The target is a bacterial ACT domain-containing protein.

Target sequence: MPIHKQLSVFLANRPGLLARVCSVLSESNVNVLALSVHDTVDTAVVRLVLDDPMKGLLLLEREDFHVTEQEVVVLGVDNRPGILARIAQHLGRADINIEYAYCTAGKNQTSGCIVLKTGEPERALECLREFEFG

Starting minibinder sequence: SEEARMRLLEEILRFLIRQALKGPPVNVLFTLQSEEIKDRLLPRFLDVFEEFGDQVEYEYGAEGNEINFVIRKRPPN

Modelled complex:
């Protein structure tokens, strides 16, 4: 199902905290499917798409991390120039707001995924069916 | 410090490579504080991949203040 739960972990930018997140996940057999690190001066926001988000959430909360969860749309894409802009145009025509998006496929990469955060994930998915398969 | 932050980001990449070696391909996006920081970090990330030799295959892009990877284990022959 292309609607997944994403976890957002909010970390102070101190050397030990992110290493601890990685250790917790590594010990647990939870697979990381996609990750975004937004690195700022004072904080890092790590967004995780996991194969078992409930297990990931329980483990991270036990370690007292500040974790939130959101529904996101995850699309496997053939990497074409401007794919994120085209997706944004389709959603804009349907009047669907994008809170944020990230893409892990770079210029000239052949595979990757796009993760979209929106308040209307089912509508977004219906609007975007053509991009997942062609 | 900037050096400590760079080393932390390298450790995240090592973790993700290890995840890809034991499971499905991993997609990652690093959004950094500036294009200058991205330019300094990218060669360090490529050196991290060299630590794993032929175990791992990857594709990457770097533009603006962002670096992205798709990381997968090398398929068996």
């Amino acid at each position: 199902m292309p609607i997944h739960k994403q976890l957002s972990v909010f970390l102070a930018n101190r050397p030990g905290l992110l290493a601890r997140v990685c250790s917790v996940l590594s010990e647990s057999n939870v697979n990381v499917l996609a990750l975004s690190v937004h690195d700022t001066v004072d904080t890092a926001v790590v967004r995780l798409v996991l194969d078992d988000p409930m297990k990931g959430l329980l483990l991270l909360e036990r370690e007292d991390f500040h974790v939130t969860e959101q529904e996101v749309v995850v699309l496997g894409v053939d990497n074409r120039p401007g794919i994120l802009a085209r997706i944004a145009q389709h959603l804009g025509r349907a009047d669907i707001n994008i809170e944020y998006a990230y893409c892990t496929a770079g210029k000239n990469q052949t595979s990757g995924c796009i993760v979209l955060k929106t308040g209307e994930p089912e509508r977004a998915l219906e609007c975007l069916r053509e991009f997942e398969f062609g | 410090s900037e050096e400590a932050r760079m080393r932390l980001l390298e450790e995240i990449l090592r973790f993700l490579i290890r995840q890809a070696l034991k499971g499905p391909p991993v997609n990652v996006l690093f959004t950094l504080q500036s294009e200058e920081i991205k330019d300094r970090l990218l060669p360090r990330f490529l050196d991290v991949f060299e630590e794993f030799g032929d175990q791992v295959e990857y594709e990457y892009g770097a533009e603006g203040n962002e670096i992205n990877f798709v990381i997968r284990k090398r398929p068996p022959n």

All structures here are modeled rather than measured, so every effect on binding is a prediction.

Q: Binder Q19, in helix 1, hydrogen-bonds to the backbone of target V30 and rests against target V32. What is the expected outcome of Q19->F?

A: Probably unchanged binding, so the starting design remains the parent, meaning the best design so far. The variant cannot be placed reliably on the target, which leaves the result unexplained.

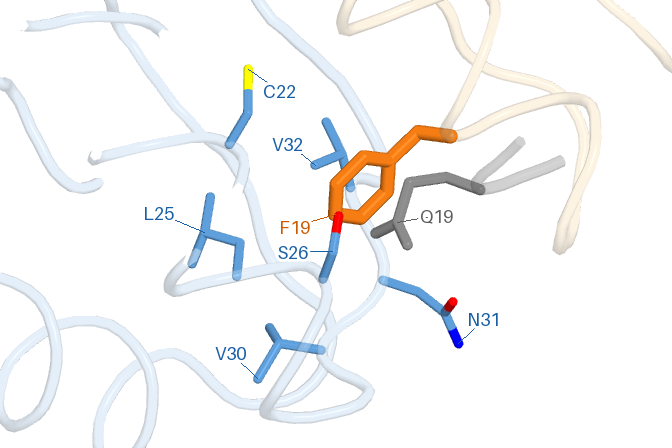
Q19->F, old side chain gray and new orange, with target C22, L25, S26 and V30 to V32 in blue. Dashes in these pictures mark polar contacts in a single prediction; some don't hold up in repeat predictions, and the text doesn't count them.

Q: Binder P24, in a loop, lies against target N31. Is P24->K a gain-of-affinity substitution?

A: No, predicted affinity is about the same, and the parent stays. The lysine only grazes target L33, while binder Q19 gains a hydrogen bond to the backbone of target V32.

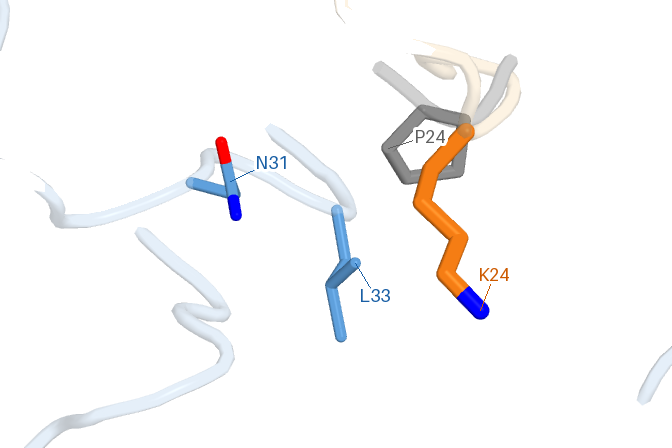
P24->K beside target N31 and L33.

Q: Binder V70, in strand 3, brushes target T104 and Q109. Should we expect V70->N to improve the binder?

A: No, expect no meaningful change. The valine contributes little direct contact, but the variant's pose is too uncertain to interpret. V70 stays.

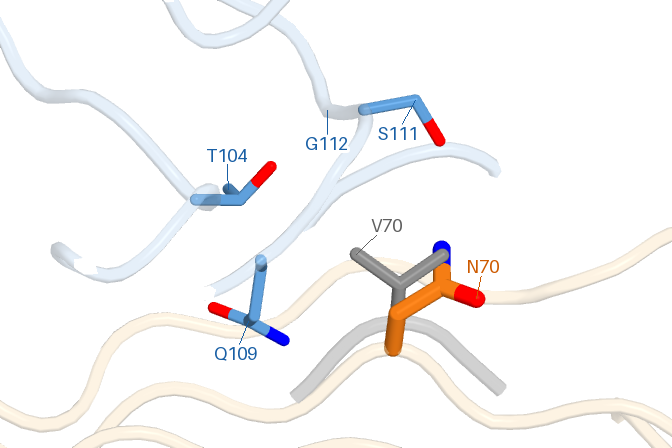
V70->N near target T104, Q109, S111 and G112.

Q: Binder loop residue Q33 contacts target T40 and V41 and hydrogen-bonds to the T40 backbone. Is the effect of Q33->S positive, negative or null?

A: Null, by prediction, so Q33 stays. Serine only skims target D39, and binder R5 stops packing against that aspartate. The lost contacts apparently count for little in this parent.

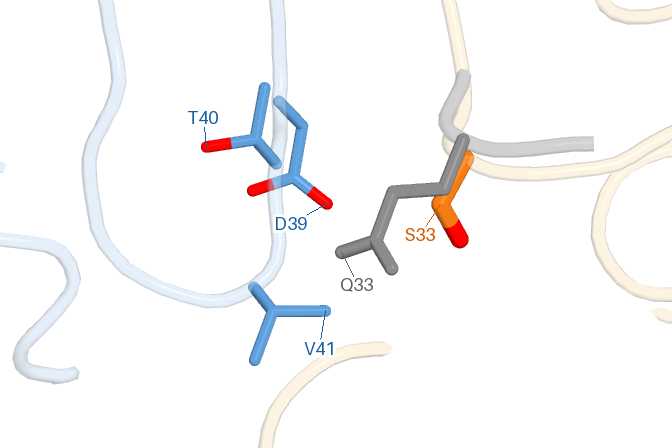
Q33->S with target D39, T40 and V41.

Q: Binder L9 (helix 1) grazes target V37 and D39, binder N68 (strand 3) grazes target C103 to G106 and Q109, and binder R72 (strand 3) makes no lasting contact. Claim: a variant with L9->F, N68->S and R72->E binds about as well as the parent. True or false?

A: False; it is predicted to bind far better and becomes the parent. F9 packs against target D39, which binder R5 no longer does, and E72 makes no lasting contact. S68 nestles against target T104 and hydrogen-bonds to target Q109 and the T104 and G106 backbones. Binder G61 and Q19 gain hydrogen bonds to target Q109 and V32, respectively. The short serine plausibly lets the target loop come closer, but no single substitution can take the credit.

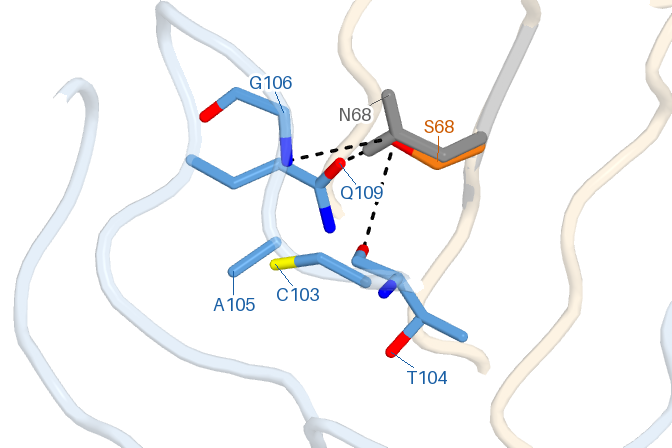
N68->S with target C103 to G106 and Q109.

Q: Binder I12, in helix 1, leans on target L18. What happens to binding if we introduce I12->K?

A: Predicted binding drops sharply, and I12 stays. No reliable pose emerges, but burying a charge against leucine is likely costly.

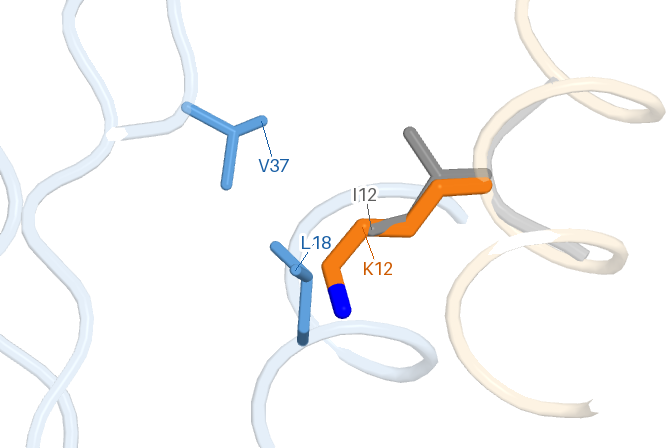
I12->K laid onto the parent's pose, with target L18 and V37.

Q: Binder A4 (helix 1) has no consistent contact, and binder V26 (strand 1) skims target V32 and L33. Binder E59 (strand 2) contacts target Q109 and hydrogen-bonds to target T110 and the T110 and S111 backbones. What is the expected outcome of A4->T, V26->L and E59->N together?

A: Probably greatly diminished binding, so none is kept. T4 finds no steady partner and L26 presses on target V32 and L33, while N59 keeps only the contact with target Q109. Binder F15, Q19 and V28 also lose contacts. Either the missing hydrogen bonds or crowding by leucine could be responsible.

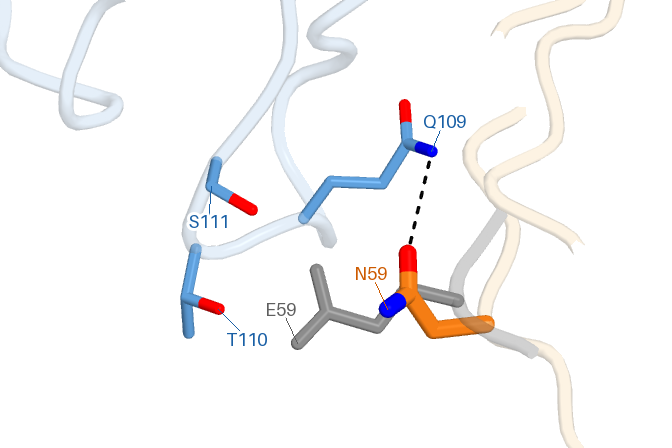
E59->N beside target Q109, T110 and S111.

Q: Binder I12 contacts target L18, binder V28 (strand 1) contacts target L35, and binder S68 hydrogen-bonds to target T104, G106 and Q109. Do I12->V, V28->K and S68->R together raise affinity?

A: No, they greatly reduce predicted affinity, and the parent stays. The binder shifts, and its N27 loses backbone pairing with target L33. V12 meets target L18, C22 and L35, K28 turns to hydrogen-bond with target N31 and V32, and R68 loses serine's bonds. The long, charged side chains are plausible culprits, though this variant cannot separate the effects.

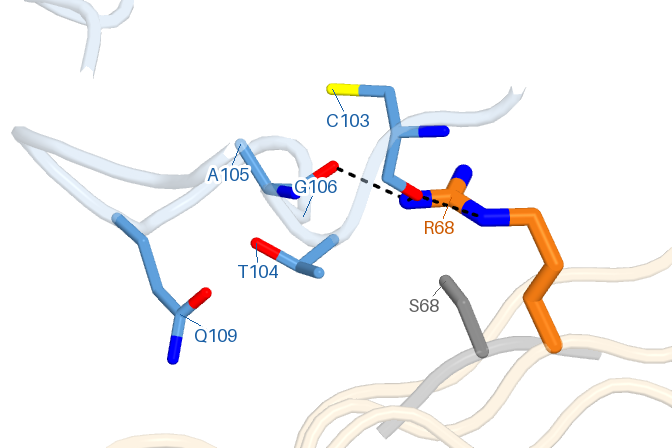
S68->R with target C103 to G106 and Q109.

Q: Binder L8, in helix 1, rests on target P15. Should we expect L8->F to improve the binder?

A: No, expect a decline, so L8 stays. The ring lies against target G16, L18 and A19, where a helix begins. It may cover exposed backbone NH groups there without offering them a partner.

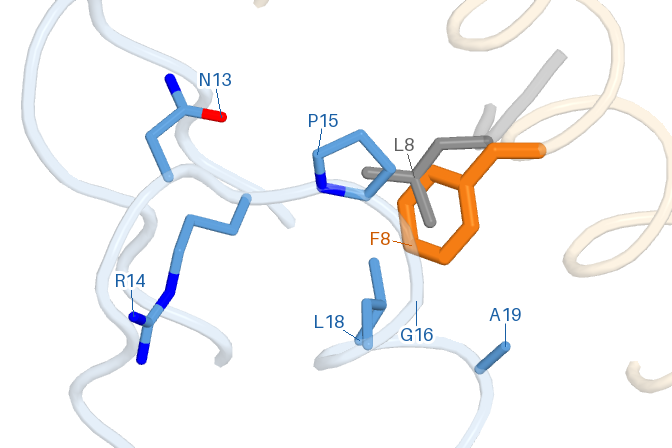
L8->F near target N13 to G16, L18 and A19.

Q: Binder I12 sits against target L18. Is the effect of I12->V alone positive, negative or null?

A: Positive, by prediction, and this variant becomes the parent. Valine contacts both L18 and C22 of the target, suggesting that a smaller side chain lets the helices fit together better. The earlier triple variant's decline therefore probably arises at binder position 28, 68 or both.

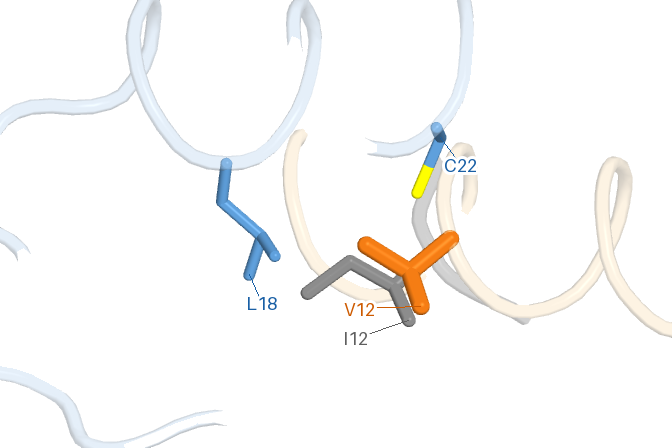
I12->V beside target L18 and C22.

Q: Binder L8 now contacts target P15, L18 and A19. Claim: the L8->E variant and the parent bind about equally. True or false?

A: False; the variant is predicted to bind better and becomes the parent. Glutamate keeps those contacts and hydrogen-bonds to the backbone of target G16 through A19, while binder F9 gains contact with target L18. This looks like helix capping: a carboxylate suits the free NH groups and partial positive charge at a helix's start, as leucine and phenylalanine cannot.

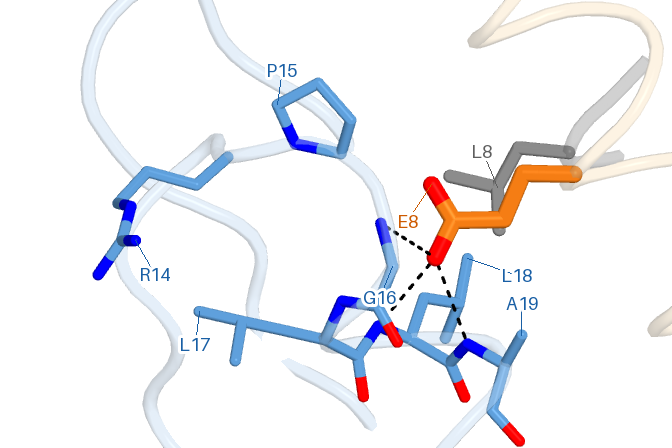
L8->E with target R14 to A19.

Q: Binder V28 lies against target L35. What happens to binding with V28->H?

A: Modeled binding decreases steeply, and V28 stays. Histidine hydrogen-bonds to target N31 and contacts target L33, the binder shifts, and its N27 loses backbone pairing with L33. The lysine-containing variant behaves similarly, suggesting that larger polar residues here pull the strand out of place.

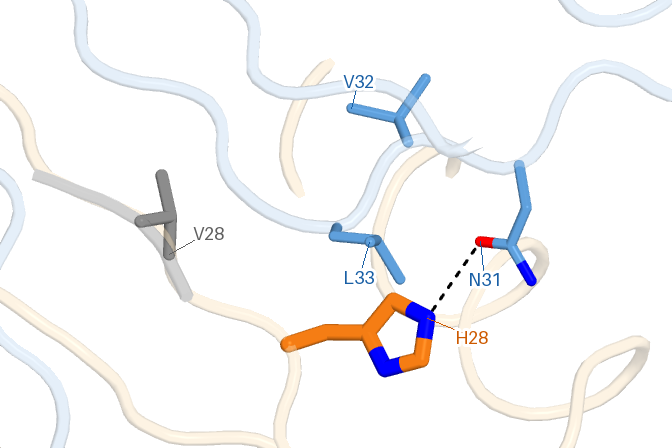
V28->H with target N31, V32 and L33, the parent laid onto the new pose.

Q: Binder S68 contacts target T104 and hydrogen-bonds to target Q109 and the G106 backbone. What is the expected outcome of S68->E?

A: Probably diminished binding, so S68 stays. Glutamate bonds only to the backbone of target A105, and binder E59 loses its bonds to target T110. Like asparagine and arginine, it may be too large to sit snugly in this loop.

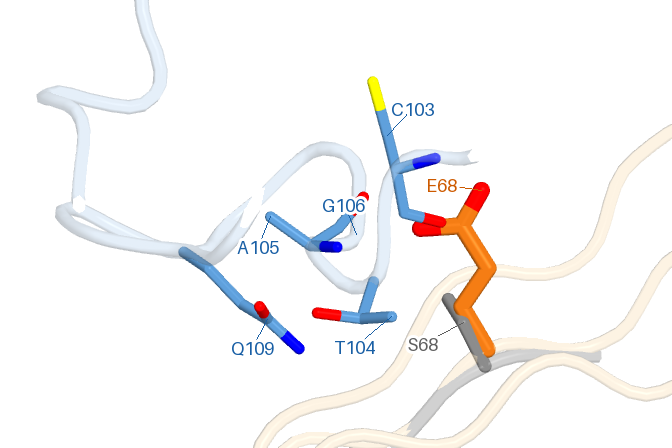
S68->E with target C103 to G106 and Q109.

Q: Binder R5 (helix 1) hydrogen-bonds to target N13 and forms a salt bridge with target D39. In strand 1, binder L29 pairs with the backbone of target L35 and V37 and contacts target S36 and Y102, while binder F30 contacts target V37. Do R5->E, L29->F and F30->L together raise affinity?

A: No, predicted affinity is about unchanged, and none is kept. E5 loses both polar bonds. F29 retains leucine's contacts and adds target C103, T104 and C113, and L30 still meets target V37. Gains and losses may cancel, or each may be small.

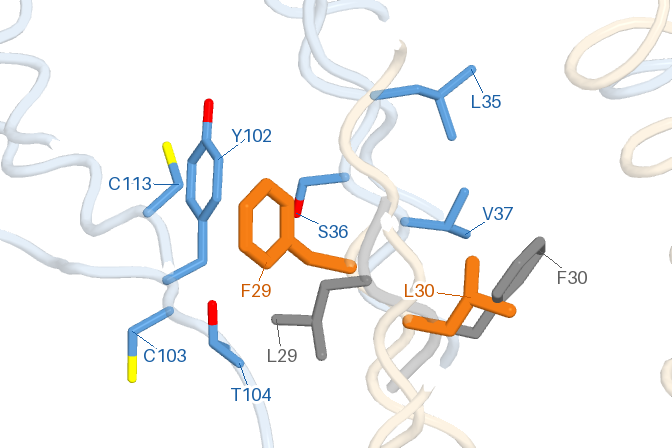
L29->F and F30->L with target L35 to V37, Y102 to T104 and C113.

Q: Binder V12 touches target L18 and C22. Should we expect V12->A to improve the binder?

A: No, expect no meaningful change, so V12 stays. Alanine keeps only the contact with target L18, which suggests that being small matters more here than filling every gap.

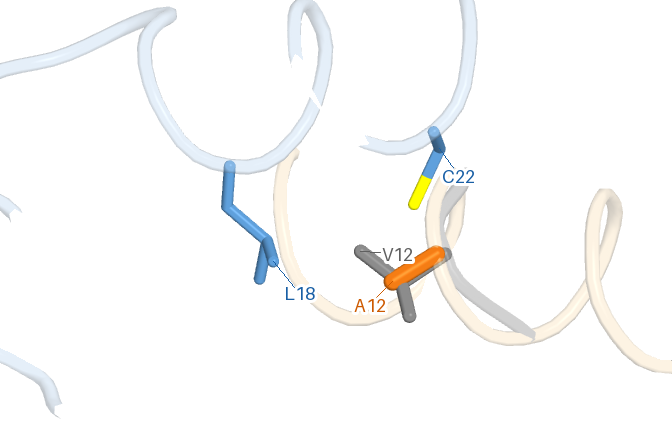
V12->A beside target L18 and C22.

Q: With binder V12 still against target L18 and C22, is the effect of V12->Y positive, negative or null?

A: Strongly negative, by prediction, and the parent stays. Tyrosine additionally reaches target L35 and V37, but binder E8, P24 and L29 each lose a contact. The ring probably overfills the space and strains the surrounding interface.

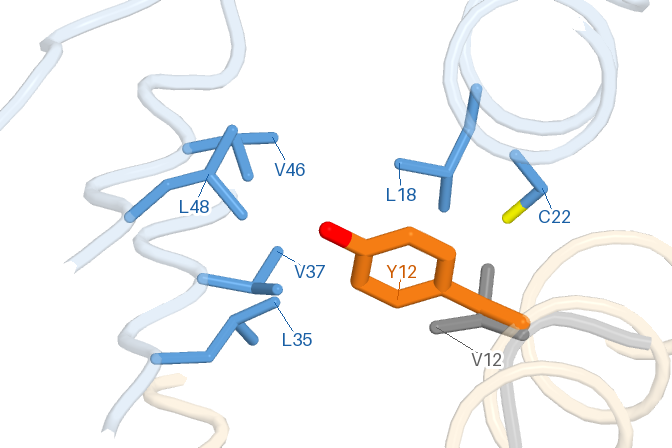
V12->Y among target L18, C22, L35, V37, V46 and L48.

Q: Binder F69, in strand 3, only skims target T104 and Q109. What happens to binding with F69->N?

A: Predicted binding falls sharply, so F69 stays. Asparagine skims the same residues, though binder G61 loses its backbone hydrogen bond to target Q109. The contacts explain little of so large a drop; phenylalanine may support the binder's own fold.

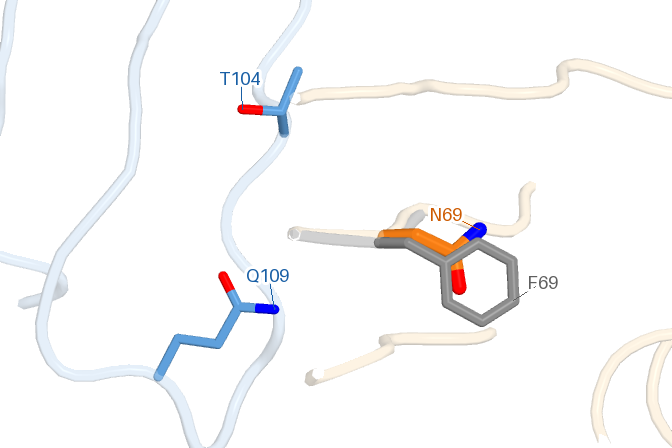
F69->N near target T104 and Q109.

Q: Binder F9 rests against target L18 and D39. Suppose we introduce F9->Y: what happens to binding?

A: Predicted binding stays put, and F9 is kept. Tyrosine adds contact with target V37 and a hydrogen bond to target D39, which may merely replace a bond to water.

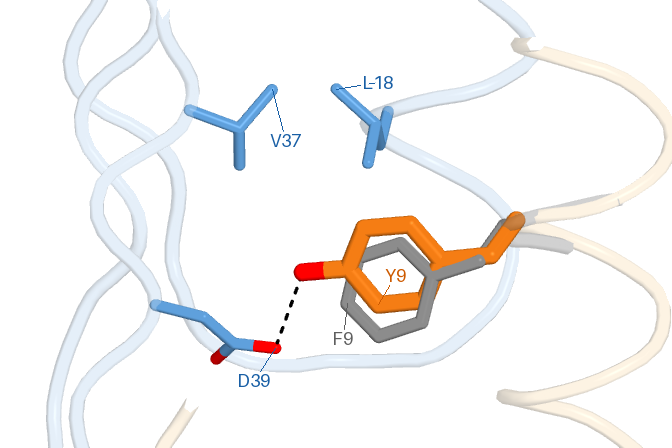
F9->Y with target L18, V37 and D39.

Q: Binder Y60, in strand 2, lightly touches target Q109. What is the expected outcome of Y60->S?

A: Probably unchanged binding, and the parent stays. Serine only brushes target K107, N108 and Q109, so this side chain seems peripheral.

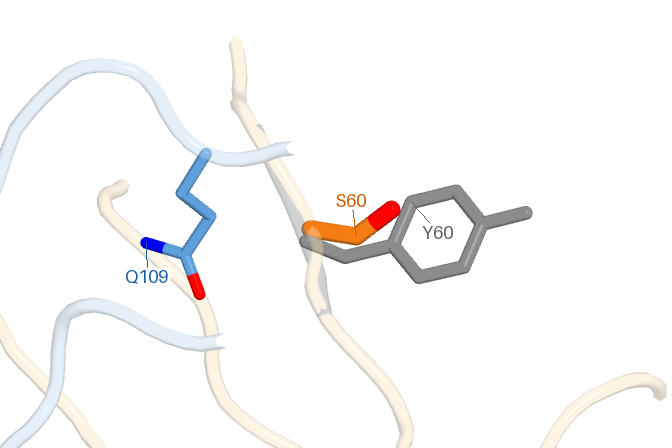
Y60->S beside target Q109.

The best-ranked design carries L8->E, L9->F, I12->V, N68->S and R72->E. It is predicted to bind far better than the start, and its interface is modeled with confidence.

Final sequence: SEEARMREFEEVLRFLIRQALKGPPVNVLFTLQSEEIKDRLLPRFLDVFEEFGDQVEYEYGAEGNEISFVIEKRPPN

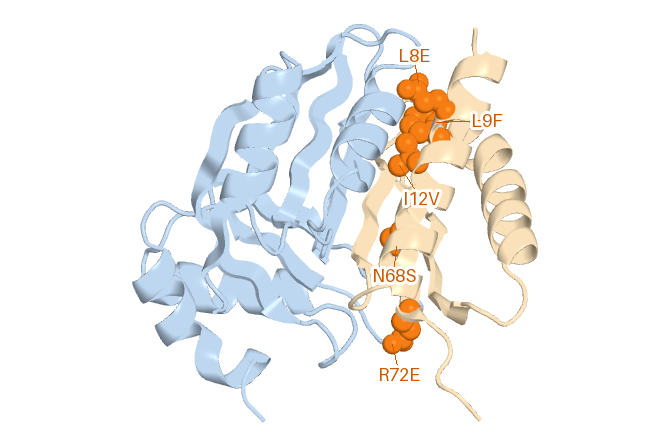
The final complex, target pale blue and binder pale orange, with side chains that differ from the start as orange spheres.

The predictions favor a binder whose N27, L29 and T31 pair backbone to backbone with target L33 to D39, with a compact nonpolar residue at binder position 28 against target L35. In the binder's helix, they favor glutamate at 8 to cap the target helix and a small nonpolar residue at 12 against target L18, with binder F9, F15 and L16 packing nearby. For the target loop from T104 to S111, they favor a small hydrogen-bonding serine at binder position 68, along with binder F69 and probably E59.

They disfavor charge or bulk at binder position 12, phenylalanine at 8, larger polar residues at 28, long charged residues at 68 and asparagine at 69. Extra contacts alone do not reliably improve predicted binding, so each side chain should fit its site while leaving the strand pairing and loop hydrogen bonds intact.